The target is a Roadblock/LAMTOR2 domain-containing protein from a Nitrososphaerota archaeon.

Target sequence: MLFVNVVPENKDEFEILCDKVFKIDDKIRSCRVINNKGKLEAGGMREGLKALEDSKKDEMLFMELSLRVRMRHEFDEEFGAVEFSLSYRGKIIVVSFPMKDERVLLVTTERQVDLGKVPFEILKLLK

Starting nanobody, numbered sequentially along the chain: EVQLVESGGGLVQAGGSLRLSCVASGITIRFRRMAWYRQPPGNERDWVATIAAVSIKYADSVKGRFTVSRDNAKNTLYLQMNSLEPEDTATYYCWDNLLQIWGQGTLVTVSS

This is the structural model for those sequences.
């Protein structure tokens, strides 16, 4: 039986993307690329934060976001494609950006981030 | 299995220099967001420096004295420490952001 080589996906571009996102604003807490199975492929928390996020809650968040991206295609003909979704929460802001191959760019920020600027700067990096 | 193994710590006189190494296995460190932290005796772990795909950042206390770099061919992260002071005495740790894993640490002692 011949050995089948499993070639890892090239994640260099996703790490570059996440680093560019971090440079947009110091209020960005995290930047992550998540695949269609809810798995983290690149990025993480900003340095210096005590970032022991509960791994079970991260899995739940990533799965929820993956499902949301799939479900939001139903109105693409009527409203156009979703470019980003934003949750304004009591402690942080969560912004998700659909990517190719059902990937999601997940960004969290402090509440005081410039909402008129930062999500659109991130969109420019995704084009 | 992914491992980070630090080395290069030791005893050095104030004003001296050391270079720490962090050899990674099980991952390719190219473009990854990685960092050095340090834990002074009896204190919490403090951030020292981060190297990412296109950016490098330092804590204020080490700017101009420390330099983080990596050698992709050797899959090794470095911390060059110059003009060492007794307050730089700590165990130094290498950290990978994506996997959130630590090395075992290497002790640096700076004597006056």
């Amino acid at each position: 039986m011949l050995f089948v080589n499993v070639v890892p996906e090239n994640k260099d571009e996703f790490e570059i993307l996440c680093d560019k996102v971090f440079k947009i604003d110091d209020k960005i807490r995290s930047c992550r690329v998540i695949n269609n199975k809810g798995k983290l492929e690149a990025g993480g928390m900003r340095e210096g934060l005590k970032a022991l996020e509960d791994s079970k809650k991260d899995e739940m968040l990533f799965m929820e976001l993956s499902l949301r991206v799939r479900m939001r295609h139903e109105f693409d003909e009527e409203f156009g494609a979703v470019e980003f979704s934003l949750s304004y929460r009591g402690k942080i802001i969560v912004v998700s950006f659909p990517m190719k191959d059902e990937r999601v760019l997940l960004v969290t920020t402090e509440r005081q981030v410039d909402l008129g600027k930062v999500p659109f700067e991130i969109l420019k990096l995704l084009k | 299995e992914v491992q980070l193994v630090e080395s290069g710590g030791g005893l050095v006189q104030a004003g001296g220099s050391l270079r720490l190494s962090c050899v990674a296995s099980g991952i390719t460190i190219r473009f990854r967001r990685m960092a050095w932290y340090r834990q002074p005796p009896g204190n919490e772990r403090d951030w020292v420096a981060t190297i990412a795909a296109v950016s490098i950042k330092y804590a204020d206390s080490v700017k101009g004295r420390f330099t983080v770099s990596r050698d992709n061919a050797k899959n090794t992260l470095y911390l060059q420490m110059n003009s060492l002071e007794p307050e730089d005495t700590a165990t130094y740790y290498c950290w990978d952001n994506l996997l959130q894993i630590w090395g075992q640490g290497t002790l640096v002692t700076v004597s006056s």

All structures and changes in binding here come from computation, not measurement.

## Variant 1: R30N, N97D

The binder's Arg30, in CDR1, grazes target Asp12, while Asn97, in CDR3, packs against target Gly44 and hydrogen-bonds to the Met45 backbone. What do R30N and N97D do?

Prediction: Binding is greatly reduced, with no reliable pose. Aspartate lacks asparagine's hydrogen-bond donor, which may matter beside this backbone. The starting design remains the running best.

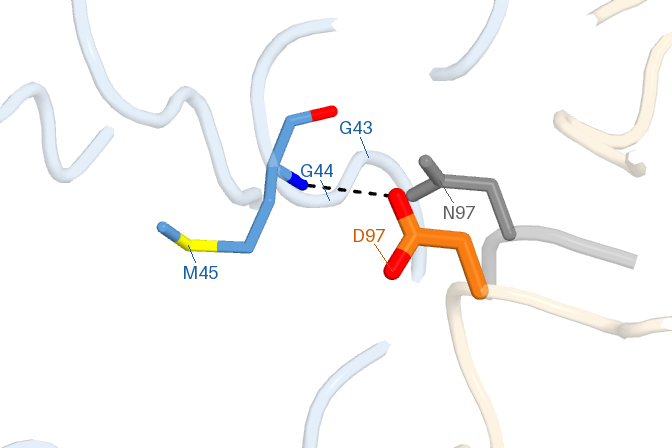
N97D beside target Gly43, Gly44 and Met45, with the old side chain gray, the new one orange and target residues blue. In every panel, a dashed line is a polar contact in that particular model; the text goes by what most predictions agree on, which may be fewer bonds.

## Variant 2: V54I, S55T

In CDR2, Val54 and Ser55 both hydrogen-bond through their backbones to target Asp19. Val54 also packs against it, while Ser55 bonds to it through its hydroxyl and touches target Lys23. Does enlarging them with V54I and S55T help?

Prediction: The pair is predicted to improve binding and becomes the running best. Both keep their hydrogen bonds, although binder Ala53 loses its own to Asp19. Ile54 now packs against target Lys20, so the branched side chains may fit this helix more snugly.

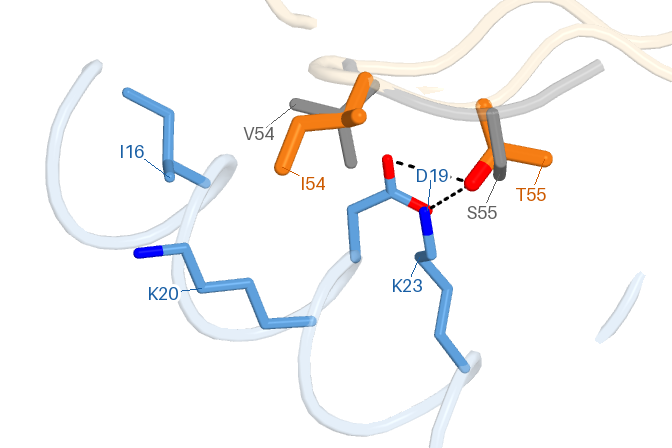
V54I and S55T with target Ile16, Asp19, Lys20 and Lys23.

## Variant 3: G26Y, T28N, F31A

In CDR1, Gly26 has no lasting target contact, Thr28 brushes target Asn10, and Phe31 rests on target Asp12 and Ile16. How do G26Y, T28N and F31A fare?

Prediction: Predicted binding is essentially unchanged, so the running best stays. Tyr26 finds no partner, Asn28's backbone bonds to Asn10, and Ala31 keeps only Asp12. The ring may be dispensable, or new contacts may offset its loss.

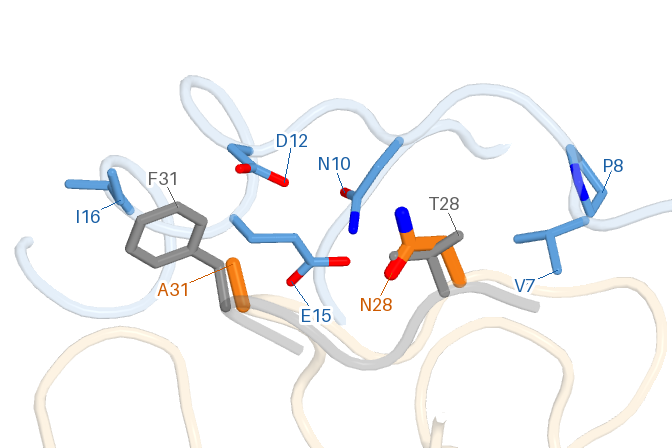
F31A and T28N near target Asn10, Asp12, Glu15 and Ile16.

## Variant 4: F31Y, A52Y

The binder's Phe31 lies against target Asp12 and Ile16, and Ala52 against target Asp19. What follows from F31Y and A52Y?

Prediction: These mutations are predicted to impair binding severely, and no dependable pose emerges. A ring may not fit where alanine sits so close to Asp19. Neither is kept.

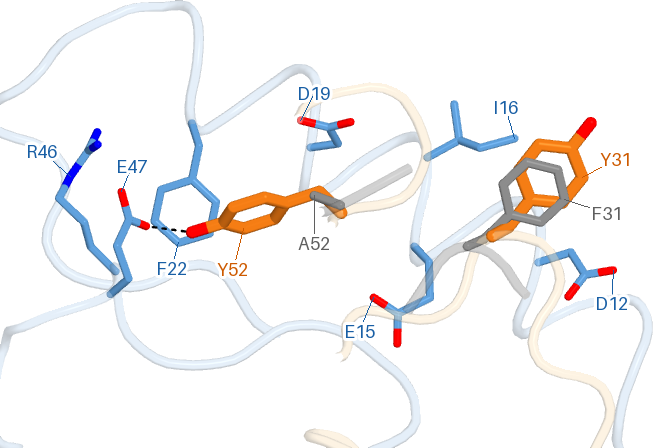
F31Y and A52Y near target Asp12, Ile16 and Asp19.

## Variant 5: R33N, T55S, N97L

The binder's Arg33 forms salt bridges with target Asp19 and Glu47 and packs on Phe22. Thr55 bonds to Asp19, and Asn97 to the target backbone at Gly44 and Met45. What happens with R33N, T55S and N97L?

Prediction: Predicted binding is sharply reduced, with no trustworthy pose, and the variant is dropped. Removing both arginine's charge and the amide at 97 probably strips away polar anchors.

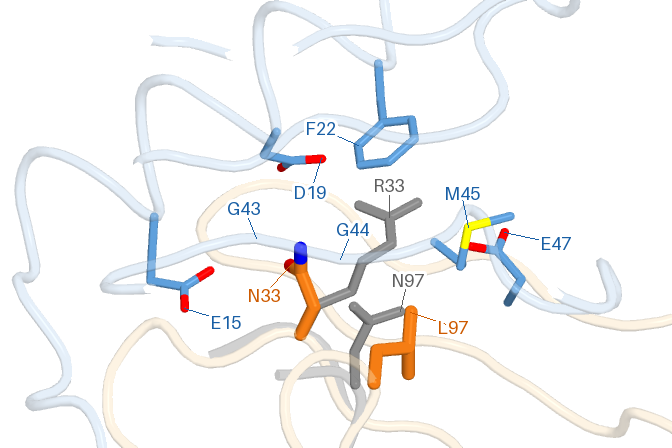
N97L and R33N, overlaid on the earlier pose, with target Asp19, Gly44, Met45 and Glu47.

## Variant 6: A53Y, N97E, L99G

The binder's Ala53 touches target Ile16, Asn97 bonds to the Gly44 and Met45 backbone, and Leu99 skims target Leu2. Where do A53Y, N97E and L99G lead?

Prediction: Binding is heavily impaired and the pose is uncertain, so the running best holds. Tyrosine may crowd the helix, and glutamate cannot donate hydrogen bonds as asparagine does.

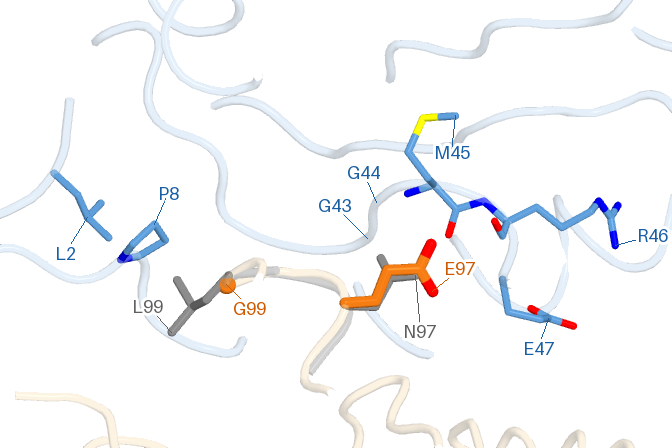
N97E and L99G, overlaid on the earlier pose, with target Leu2, Gly44 and Met45.

## Variant 7: I27M, L98A

The binder's Ile27 makes no regular target contact, whereas Leu98 lies across target Leu40, Glu41 and Ala42. What is the effect of I27M and L98A?

Prediction: Predicted binding is reduced, and both are discarded. Met27 stays clear of the target. Ala98 retains Ala42 and gains a backbone hydrogen bond with target Gly43, which apparently cannot replace leucine's broader nonpolar packing.

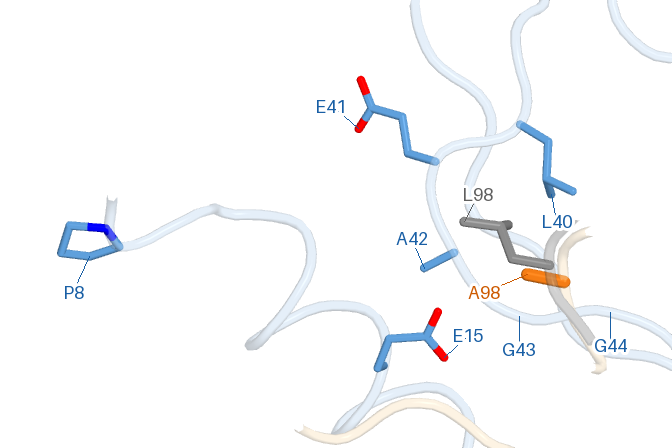
L98A against target Leu40, Glu41, Ala42 and Gly43.

## Variant 8: R30N, R33Y

In the running best, Arg30 forms a salt bridge with target Asp12, and Arg33 with target Asp19 and Glu47. How does the interface respond to R30N and R33Y?

Prediction: The pair is predicted to impair binding greatly, leaving the pose unresolved. Neutral side chains cannot supply those salt bridges, a likely cost on this acidic surface. Both arginines stay.

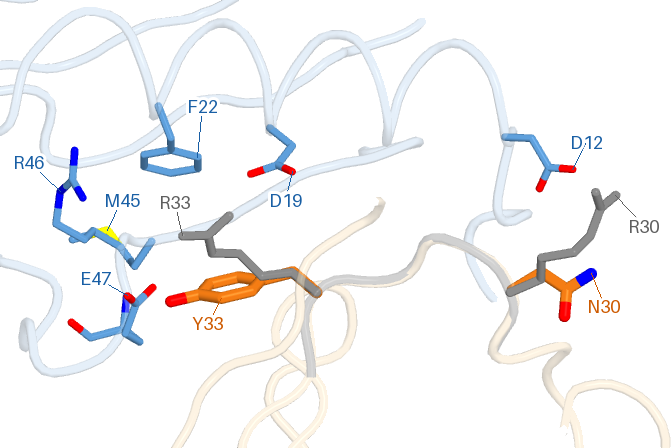
R33Y and R30N, overlaid on the earlier pose, with target Asp12, Asp19 and Glu47.

## Variant 9: R32M, A53P

The binder's Arg32 packs against target Asn10, and Ala53 against target Ile16. What comes of R32M and A53P?

Prediction: Binding is much reduced, and the variant is set aside. The pose shifts: Met32 only grazes target Glu15, Pro53 touches Glu15, Ile16 and Asp19, and Ile54 trades target Lys20 for Asp19 and Lys23. Proline may distort CDR2, though the contacts alone do not explain so large a drop.

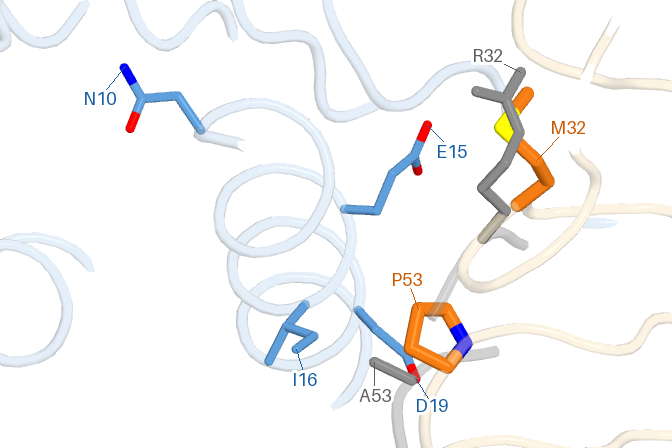
A53P and R32M with target Asn10, Glu15, Ile16 and Asp19.

## Variant 10: F31A, T50N, L99R

The binder's Phe31 contacts target Asp12 and Ile16, Thr50 contacts target Glu47, and Leu99 just reaches target Leu2. What do F31A, T50N and L99R do together?

Prediction: Predicted binding is improved, and all three enter the running best. Ala31 packs on Asp12 and Glu15, Asn50 stays on Glu47, and Arg99 has no stable partner. Binder Ala53 gains target Glu15, and Asn97 gains packing on Met45 but loses its Gly44 hydrogen bond. The binder may be seated more closely, but no single mutation can be credited.

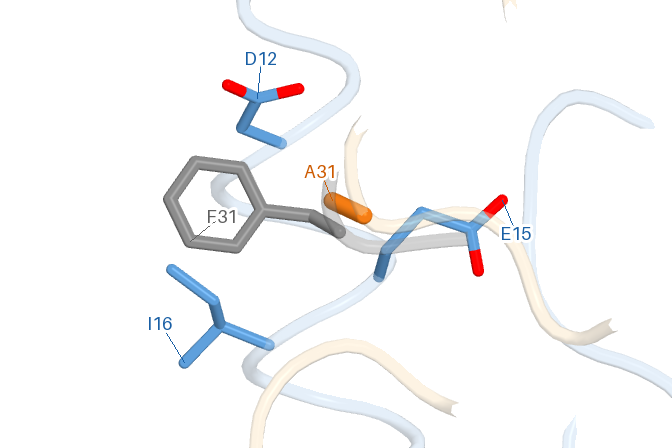
F31A beside target Asp12, Glu15 and Ile16.

## Variant 11: R30S, I54K

The binder's Arg30 packs and pairs with target Asp12, while Ile54 bonds through its backbone to target Asp19 and leans on Lys20. How do R30S and I54K compare?

Prediction: Binding is strongly impaired, with no credible pose, and neither is retained. Serine gives up the salt bridge, and lysine may be repelled by target Lys20 and Lys23.

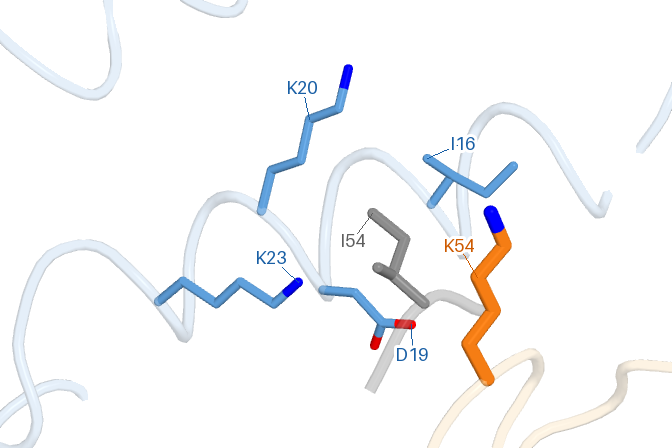
I54K near target Ile16, Asp19, Lys20 and Lys23.

## Variant 12: R33K, A53N, R99K

Besides its salt bridges, the binder's Arg33 now bonds to the target's Met45 backbone. Ala53 packs on target Glu15 and Ile16, and Arg99 has no steady contact. What results from R33K, A53N and R99K?

Prediction: Predicted binding is greatly reduced and the pose is unreliable, so the running best stands. Lysine keeps the charge but may not reach all of Arg33's partners, and asparagine may be too large at 53.

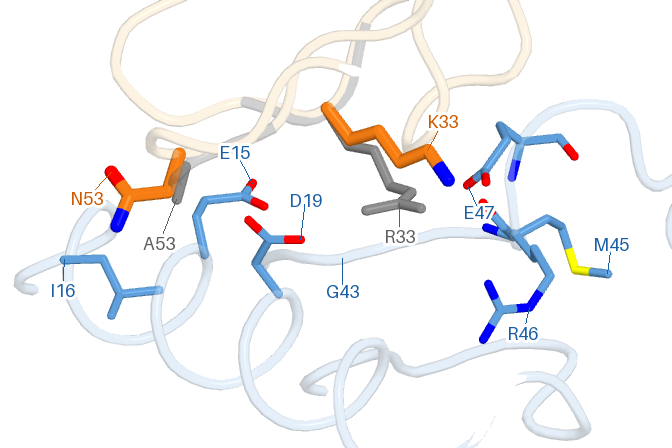
R33K and A53N, overlaid on the earlier pose, with target Glu15, Ile16, Asp19 and Glu47.

## Variant 13: A31K, A53M, N97F

The binder's Ala31 meets target Asp12 and Glu15, Ala53 meets Glu15 and Ile16, and Asn97 holds Gly44 and Met45. What does the added bulk of A31K, A53M and N97F bring?

Prediction: The set is predicted to impair binding severely, gives no convincing pose and is dropped. Crowding at 53 or the lost hydrogen bond at 97 could be responsible.

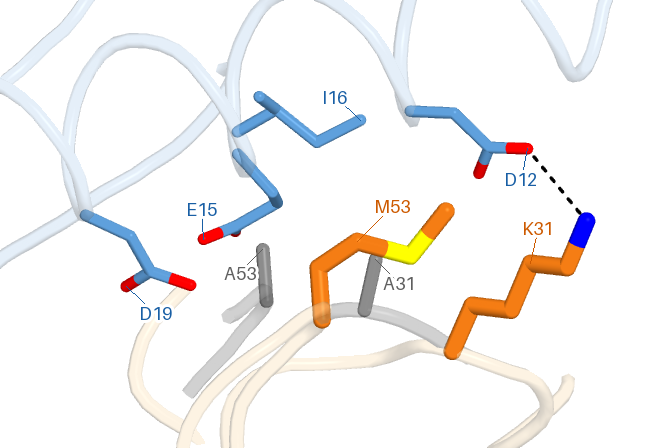
A53M and A31K with target Asp12, Glu15, Ile16 and Asp19.

## Variant 14: T55S, R99E

The binder's Thr55 hydrogen-bonds to target Asp19 and now packs on Asp19 and Lys23, while Arg99 has no fixed partner. Do T55S and R99E matter?

Prediction: Binding is reduced, and the running best is kept. Ser55 preserves the hydrogen bonds but loses the packing, suggesting that threonine's methyl is useful. Glu99 makes no lasting contact, though its charge may suit this acidic target less well.

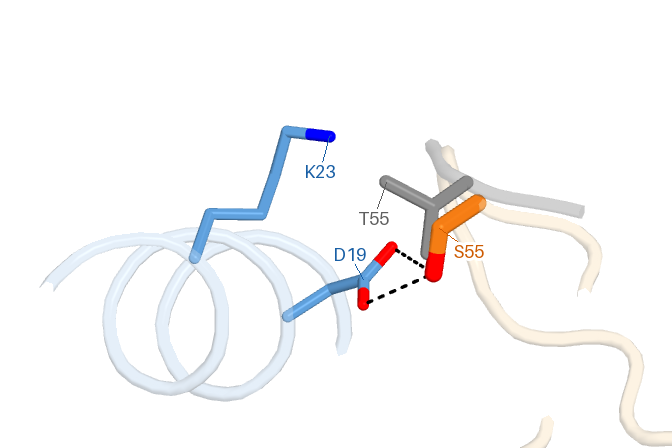
T55S with target Asp19 and Lys23.

## Variant 15: A31F, R33Y, T55Q

The binder's Ala31 touches target Asp12 and Glu15, Arg33 bridges Asp19 and Glu47, and Thr55 bonds to Asp19. What should we expect from A31F, R33Y and T55Q?

Prediction: Binding is sharply impaired, with no settled pose, and none is carried forward. Earlier designs accommodate Phe31, so losing Arg33's salt bridges or Thr55's hydroxyl seems the likelier cause.

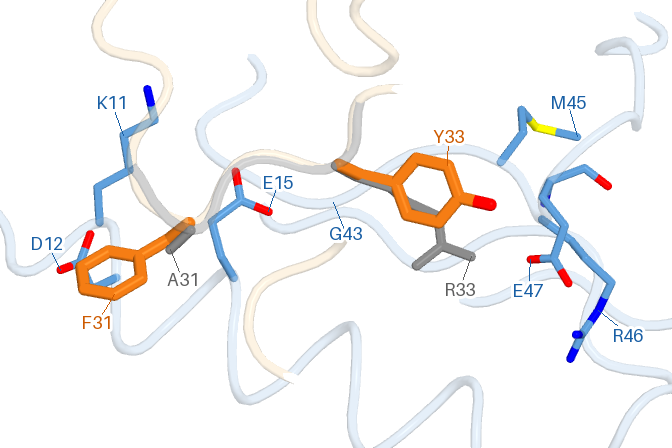
R33Y and A31F, overlaid on the earlier pose, with target Asp12, Glu15 and Glu47.

## Variant 16: N50T, A52G, T55S

In CDR2, Asn50 packs on target Glu47, Ala52 on Asp19, and Thr55 on Asp19 and Lys23. What happens on trimming them with N50T, A52G and T55S?

Prediction: Predicted binding is reduced, so the running best remains. Thr50 and Gly52 scarcely reach their partners, and Ser55 keeps only its hydrogen bonds. Binder Ala53 and Ile54 gain contacts with Asp19, but these apparently do not offset the thinner packing.

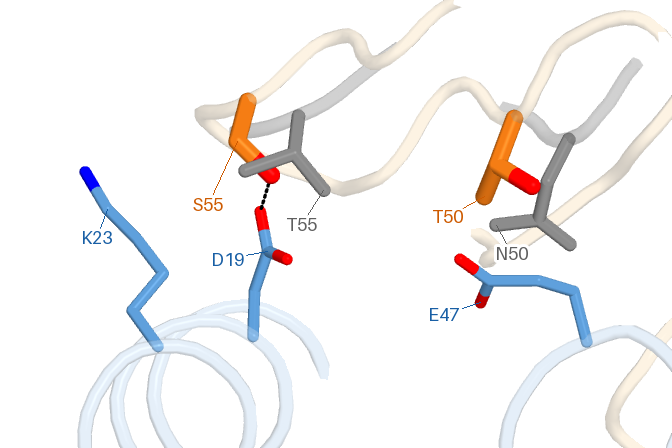
T55S and N50T with target Asp19, Lys23 and Glu47.

## What this target wants

The best design is variant 10, carrying F31A, T50N, V54I, S55T and L99R. Its modelled interface is confident, and its predicted binding is greatly improved over the start.

Final sequence: EVQLVESGGGLVQAGGSLRLSCVASGITIRARRMAWYRQPPGNERDWVANIAAITIKYADSVKGRFTVSRDNAKNTLYLQMNSLEPEDTATYYCWDNLRQIWGQGTLVTVSS

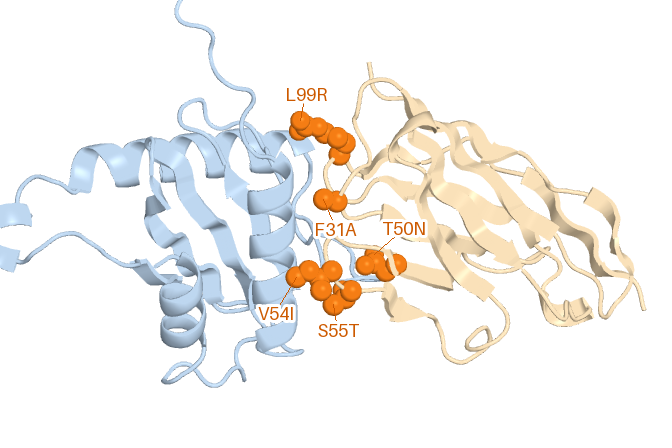
The final complex, target pale blue and binder pale orange, with side chains that differ from the start as orange spheres.

Because mutations came in groups, each position's role is an inference. The predictions favor arginine at binder positions 30 and 33, facing target Asp12, Asp19 and Glu47. Along the target helix they favor alanine at 52 and 53, isoleucine at 54 against Lys20, and threonine at 55 bonded to Asp19. Position 31 needs no more than alanine.

Against the target loop, they favor Asn97 bonded to the Met45 backbone and a nonpolar Leu98 on Leu40 and Ala42. The binder's Tyr37, Trp47 and Lys57, never varied, join Asn50 in holding target Glu47 and Gly48.

The predictions argue against replacing Arg30, Arg33 or Asn97, enlarging 52 or 53, putting lysine at 54, and trimming away the packing at 52, 55 or 98.